The target is a DUF306 domain-containing protein from Leadbetterella byssophila, possibly a single domain of it. Its site comprises several strands and adjoining loops.

Target sequence: MLVVLLSSCADLKEETQYNGALSGGEFEISSLLRNKWRLEAYETGPVSKSVLIEFRPQKNLQGNYILSGISAVNFFEAGFHVGKENALQIAQLSVTEIAGMKAEMEFEEEYFRRLSEIKAYFFRNSRLVLTDLKGHEMIFRPEK

Starting nanobody (VHH) sequence: EVQLVESGGGLVQAGGSLRLSCVASGITLGNRLVAWYRQPPGNERDWVATILGSSGYYADSVKGRFTVSRDNAKNTLYLQMNSLEPEDTATYYCWDSPDRIWGQGTLVTVSS

In silico complex, binder last:
């Protein structure tokens, strides 16, 4: 199995205001760690393929926490970092190269492209929402 | 009912400045991801800027000229627009990501 490394260049241009607020980063990741998460929808509507992800408390060699999952046909792993005020960076995306049907491969291309663009997270209606800066959302339900 | 109401648009000469406001009611903006978009006449809606907590992020076309900010005491998002160009002519909308709510827009016209 050939693993292809996909680098996510998360260029967050952060402008700090003098409001004094600190996000409390370590405690904020506990909400991500609470569940495994199953992809339910994008901002455009429900998805047709299964994706399951897990935020893990272990750090990789670069000092990022580990995000892992199973997309339609492939396993993947990335680093993640939680910054101030729900900022989220995904880095060093690594995906297995298991071949699937054309529809599965097209779904995975879109999924990983979206994942690489994520800049923030929040919770809505007991769902985890990952979003880029332009409101392109990946909506996950908790997995039991 | 949740509403976002933009104001501050108008006619301005190239090189000028305007400050847009977006006042929220029915929700508290807080540290939510909130954004400005614009729709030039006859064109699709384009992303302009996003505020996430206290940090602003900008489209390349406005970087260095526009500044997004918020005042949580007034439940208001701002867009300061400096060094305006005719290409900035558009209806400007604010957008609340968590509830997916758009304002009704405010027209900015930049004359050459």
């Amino acid at each position: 199995m050939l693993v292809v490394l996909l680098s996510s260049c998360a260029d967050l241009k952060e402008e700090t205001q003098y409001n004094g607020a600190l996000s409390g980063g370590e405690f904020e990741i506990s909400s991500l760690l609470r569940n495994k998460w199953r992809l339910e929808a994008y901002e455009t509507g429900p998805v047709s393929k299964s994706v399951l992800i897990e935020f893990r408390p272990q750090k990789n060699l670069q000092g990022n926490y580990i995000l892992s999952g199973i997309s339609a046909v492939n396993f993947f792993e990335a680093g993640f970092h939680v910054g101030k005020e729900n900022a989220l960076q995904i880095a060093q995306l690594s995906v297995t190269e298991i071949a699937g049907m054309k529809a599965e491969m097209e779904f995975e291309e879109e999924y990983f492209r979206r994942l690489s663009e994520i800049k923030a997270y929040f919770f809505r209606n007991s769902r985890l929402v990952l979003t880029d800066l332009k409101g392109h959302e990946m909506i996950f339900r908790p997995e039991k | 009912e949740v509403q976002l109401v933009e104001s501050g648009g108008g006619l301005v000469q190239a090189g000028g400045s305007l400050r847009l406001s977006c006042v929220a009611s029915g929700i508290t903006l807080g540290n939510r991801l909130v954004a400005w978009y614009r729709q030039p006449p006859g064109n699709e809606r384009d992303w302009v800027a996003t505020i996430l907590g206290s940090s602003g992020y900008y489209a390349d076309s406005v970087k260095g000229r526009f500044t997004v900010s918020r005042d949580n005491a007034k439940n208001t998002l701002y867009l300061q627009m400096n060094s305006l160009e005719p290409e900035d002519t558009a209806t400007y909308y604010c957008w609340d990501s968590p509830d997916r709510i758009w304002g009704q827009g405010t027209l900015v016209t930049v004359s050459s």

All structures and changes in binding are computed, and none has been checked by experiment. Numbering is sequential along each chain and follows no antibody scheme. Edits are made to the template, the best nanobody so far.

Initially, the binder's Tyr37 and Thr50 hydrogen-bond to the backbone of target Lys134 and Leu133, respectively. CDR2 also meets the target's Glu85 loop, while CDR3 lies against target strand residues Phe122, Arg124 and Glu137.

## Design 1

Changing threonine 50 to phenylalanine, serine 54 to asparagine and tyrosine 58 to asparagine makes predicted binding far weaker. No reliable pose emerges. Phenylalanine cannot reproduce Thr50's hydroxyl bond to target Leu133, a plausible cause, although the edits are not separated.

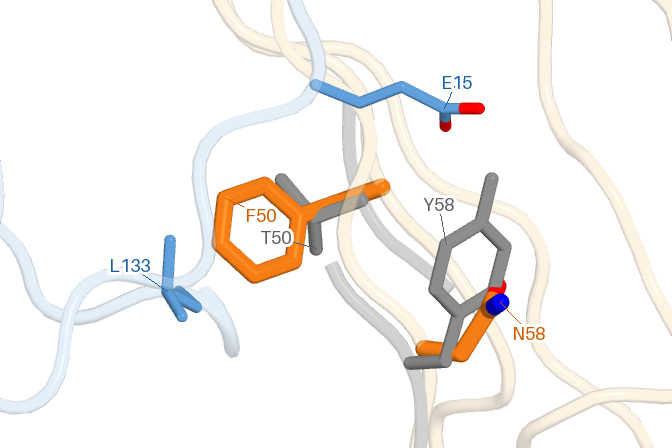
Threonine 50 to phenylalanine and tyrosine 58 to asparagine, overlaid on the template pose, with old side chains gray, new ones orange and target Glu15 and Leu133 blue. Dashes in these pictures mark polar contacts in a single prediction; a bond that most other predictions lack is treated as absent in the text.

## Design 2

With asparagine 31 to lysine, serine 97 to phenylalanine and proline 98 to arginine, the design ranks better and becomes the template. Ser97 only grazes the target, whereas Phe97 packs against its Phe122, Leu133, Lys134 and Gly135 and forms a backbone hydrogen bond to its Arg124. Arg98 preserves proline's contacts, and Lys31 stays peripheral.

The pose shifts: target Glu85 gains a hydrogen bond from binder Gly53 and a salt bridge from Arg70, while binder Leu52 and Trp95 lose some packing. Burying the new ring probably helps, but no edit can be credited alone.

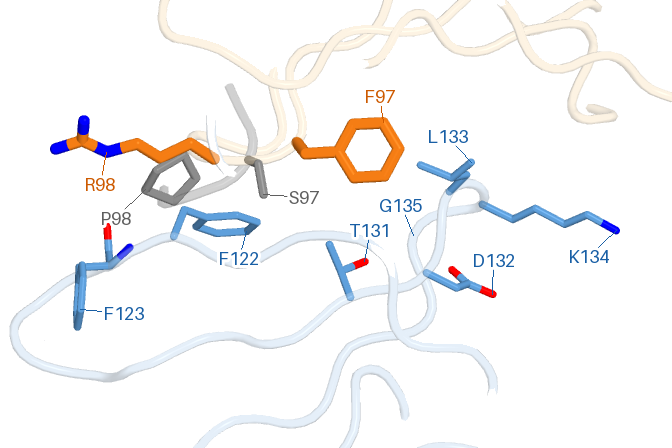
Serine 97 to phenylalanine and proline 98 to arginine, beside target Phe122, Leu133, Lys134 and Gly135.

## Design 3

Combining arginine 32 to isoleucine, leucine 52 to arginine and tyrosine 57 to leucine scores far below the template. The binder cannot be placed reliably. In the template, Leu52 and Tyr57 both cover target Leu133, a nonpolar surface that may suit a charged arginine poorly.

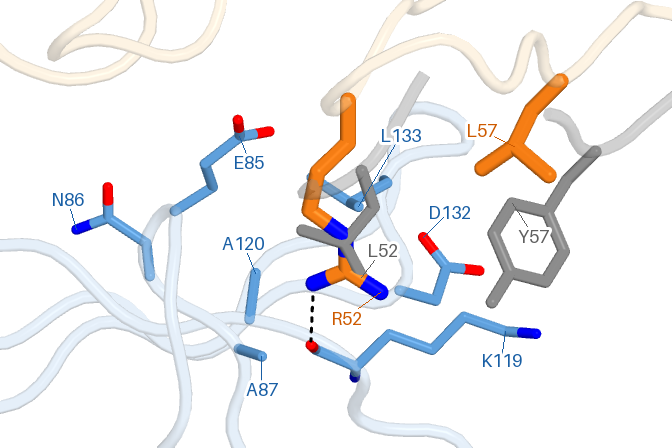
Leucine 52 to arginine and tyrosine 57 to leucine, near target Ala87, Lys119 and Leu133.

## Design 4

Arginine 100 to glycine is computed to be highly unfavorable. The binding geometry becomes uncertain. Glycine removes a salt bridge to target Glu137 and packing against target Arg124, which apparently outweigh repulsion between the two arginines. It may also loosen CDR3.

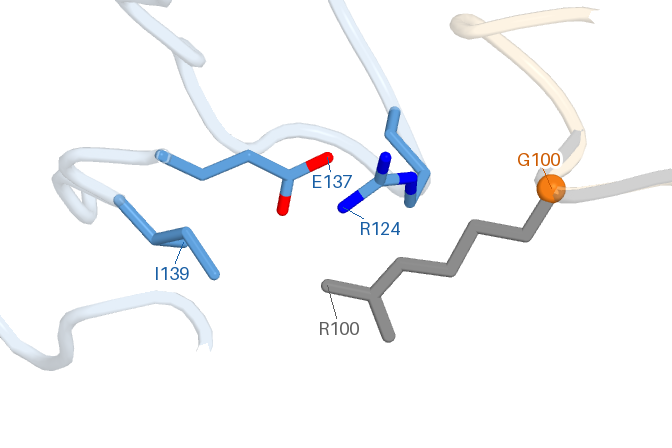
Arginine 100 to glycine, overlaid on the template pose beside target Arg124, Glu137 and Ile139.

## Design 5

The design carrying lysine 31 to leucine, tyrosine 57 to glutamine and phenylalanine 97 to tyrosine is expected to be a weaker binder. Tyr97 adds a hydrogen bond to the target's Leu133 backbone but gives up packing against its Lys134 and Gly135. Binder Tyr37, Thr50 and Gly53 lose their hydrogen bonds, which new packing by Leu33 and Trp47 seemingly cannot offset.

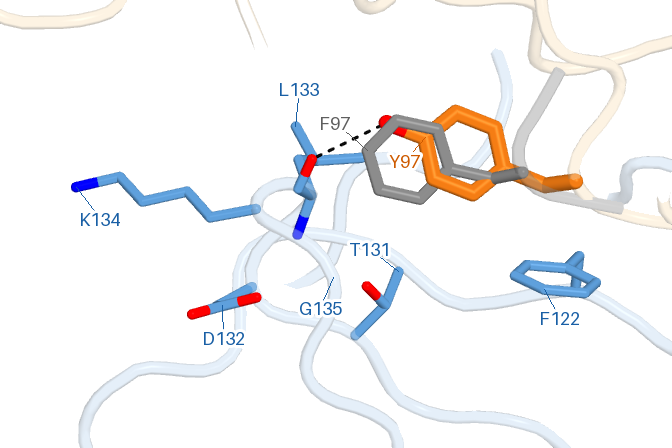
Phenylalanine 97 to tyrosine, with target Phe122, Leu133, Lys134 and Gly135.

## Design 6

Pairing glycine 30 to valine with threonine 50 to isoleucine ranks far worse. No dependable complex is predicted. Isoleucine retains threonine's branching but lacks its hydroxyl for bonding to target Leu133. Valine could also strain CDR1, where Gly30 only skims the target.

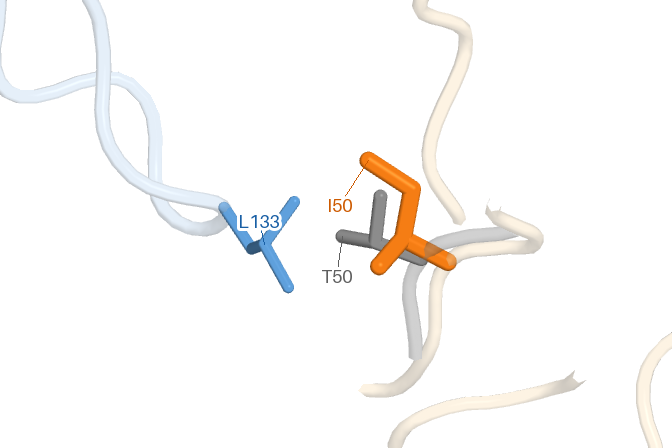
Threonine 50 to isoleucine, overlaid on the template pose beside target Leu133.

## Design 7

After leucine 33 to lysine, threonine 50 to tyrosine and leucine 52 to isoleucine, predicted binding is far weaker. The pose is unresolved. Tyrosine may be too large for Thr50's place against target Leu133, and lysine brings charge near target Ala120.

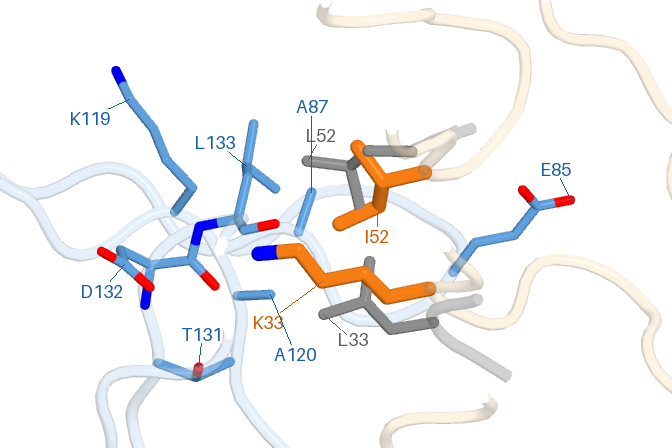
Leucine 52 to isoleucine and leucine 33 to lysine, overlaid on the template pose near target Ala87, Ala120 and Leu133.

## Design 8

Arginine 98 to tyrosine scores below the template. Tyrosine keeps the packing against target Phe122 and the backbone bond to target Arg124, and adds packing against the latter. These contacts do not explain the decline.

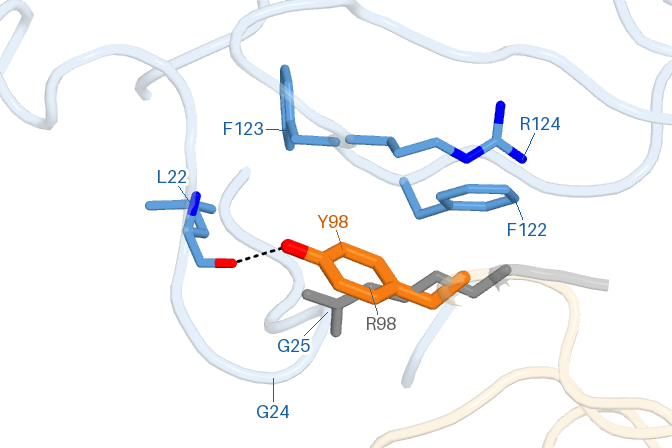
Arginine 98 to tyrosine, with target Phe122, Phe123 and Arg124.

## Design 9

Lysine 31 to serine ranks far worse. Both residues merely brush target Asn86, so the contacts leave this large effect unexplained.

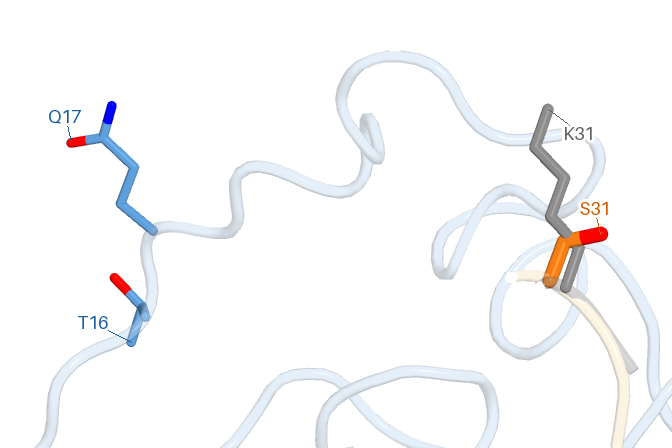
Lysine 31 to serine, with target Thr16 and Gln17.

## Design 10

Leucine 52 to isoleucine alone is computed to be favorable and enters the template. Residue 52 stays against target Ala87 but leaves Leu133, while binder Leu33, Trp47 and Trp95 gain packing against target Ala120, Leu133 and Gly135, respectively. Moving the side-chain branch may let the surfaces settle closer. This suggests that design 7 suffers from its other edits.

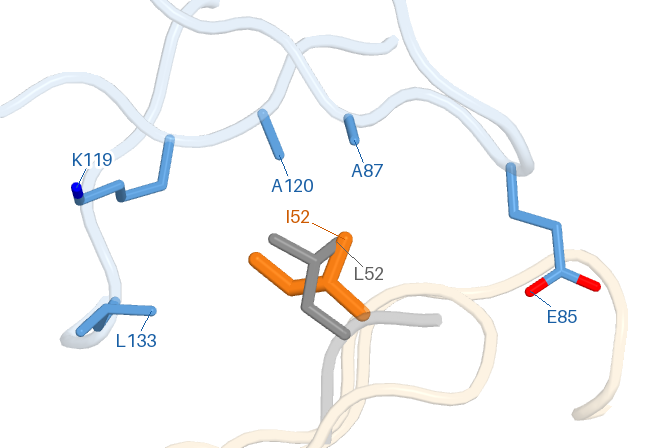
Leucine 52 to isoleucine, beside target Ala87, Ala120 and Leu133.

## Design 11

With leucine 33 to arginine and threonine 50 to isoleucine, the design is expected to be a much weaker binder. It has no trustworthy pose. Leu33 now rests against target Ala120 and Phe122, where charge is probably costly, and the Thr50 hydroxyl is again removed.

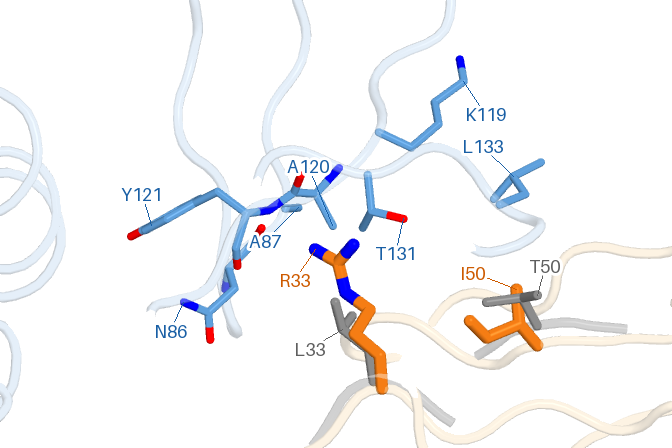
Leucine 33 to arginine and threonine 50 to isoleucine, overlaid on the template pose near target Ala120 and Leu133.

## Design 12

Together, glycine 30 to aspartate, serine 54 to alanine and phenylalanine 97 to tryptophan score far below the template. Placement is uncertain. Tryptophan may overfill Phe97's space between target Phe122 and Leu133, or aspartate may repel target Glu85.

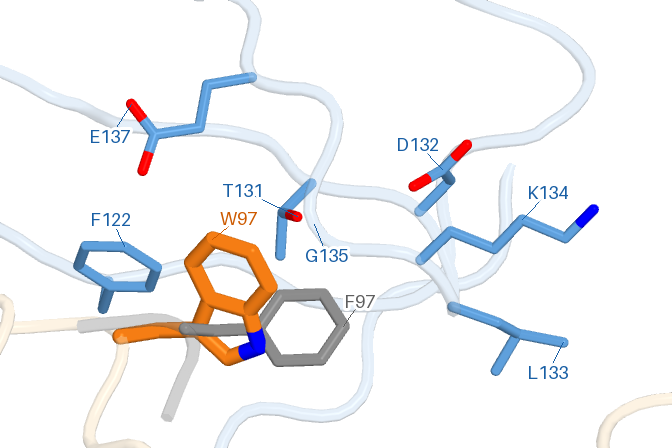
Phenylalanine 97 to tryptophan, with target Phe122, Thr131, Leu133 and Gly135.

## Design 13

Changing leucine 33 to isoleucine, glycine 53 to leucine and tyrosine 57 to isoleucine is computed to be strongly unfavorable. Without a reliable pose, explanations are tentative: leucine may crowd the loop where Gly53 bonds to target Glu85, and target Leu133 loses the cover of Tyr57's ring.

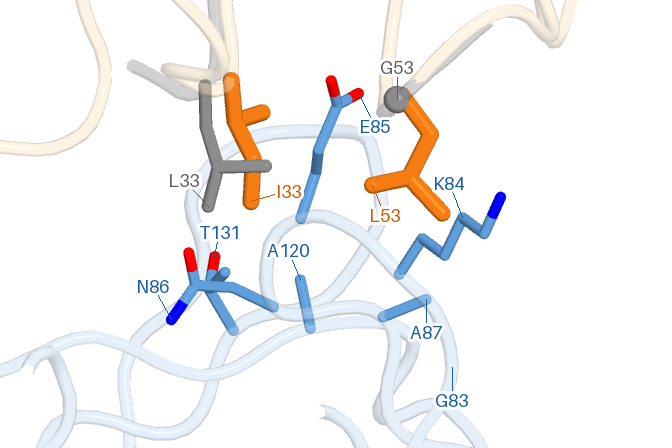
Leucine 33 to isoleucine and glycine 53 to leucine, overlaid on the template pose near target Glu85, Asn86 and Ala120.

## Design 14

Leucine 33 to isoleucine and glycine 53 to leucine, now with phenylalanine 97 to isoleucine, rank far worse. Again no clear pose results. The pair shared with design 13 may be responsible, though removing the aromatic ring beside target Phe122 could contribute.

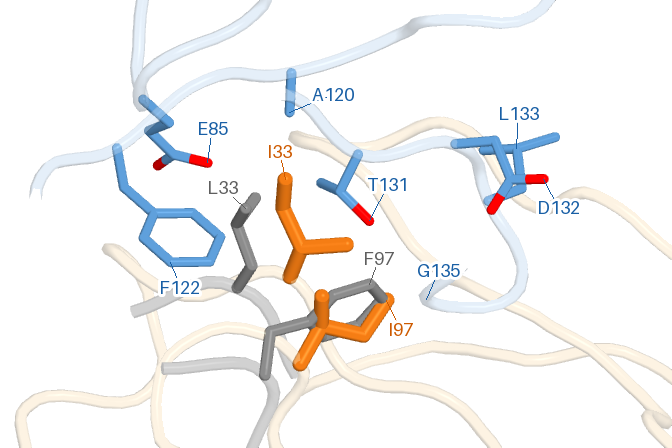
Phenylalanine 97 to isoleucine and leucine 33 to isoleucine, with target Ala120, Phe122 and Leu133.

## Design 15

With valine 34 to leucine and glycine 53 to aspartate, predicted binding is stronger, and both edits are kept. Where Gly53 bonds only to target Glu85, Asp53 hydrogen-bonds to the backbone of target Lys84, Glu85, Asn86 and Ala87. A carboxylate suits a loop's backbone amides, apparently enough to tolerate Glu85's nearby negative charge. Binder Lys31, Leu33 and Ile52 also gain packing against this loop. Residue 34 makes no persistent contact before or after, but could act indirectly.

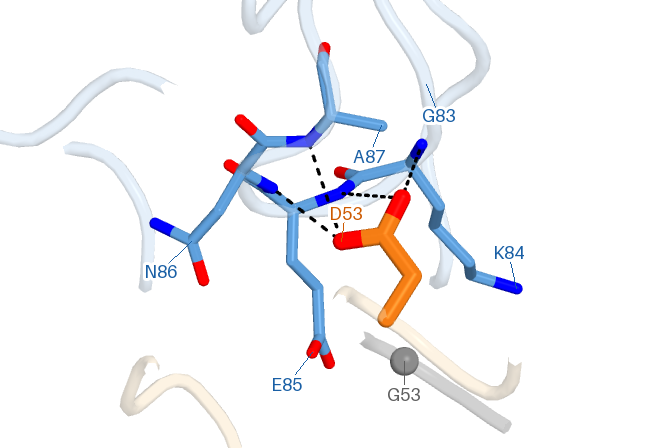
Glycine 53 to aspartate, beside target Gly83 through Ala87.

## What the target favors

Design 15 is the best overall and ranks far better than the start, with a confidently predicted interface. It carries the new residues Lys31, Leu34, Ile52, Asp53, Phe97 and Arg98.

Final sequence: EVQLVESGGGLVQAGGSLRLSCVASGITLGKRLLAWYRQPPGNERDWVATIIDSSGYYADSVKGRFTVSRDNAKNTLYLQMNSLEPEDTATYYCWDFRDRIWGQGTLVTVSS

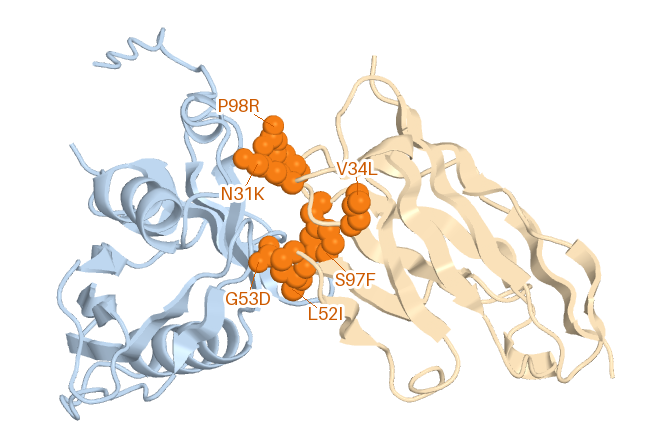
The final complex, with the target pale blue, the binder pale orange and side chains that differ from the start as orange spheres.

The predictions favor a nonpolar center bordered by hydrogen bonds to the target's backbone. The center takes an aromatic Phe97 against target Phe122 and Leu133, aliphatic Leu33 and Ile52 around target Ala120, and Trp47 and Tyr57 over target Leu133. Around it, the hydroxyls of Thr50 and Tyr37 engage the target's Leu133–Lys134 backbone, and the Asp53 carboxylate engages its Lys84–Ala87 loop. Binder Arg70 and Arg100 pair with target Glu85 and Glu137, respectively.

Single edits argue for keeping Arg100, Lys31 and Arg98, the last two for unclear reasons. The predictions also disfavor larger hydrophobic residues at binder position 50, positive charge at 33 or 52, leucine at 53, and the tested replacements of Tyr57 and Phe97, although these cautions rest on combined edits.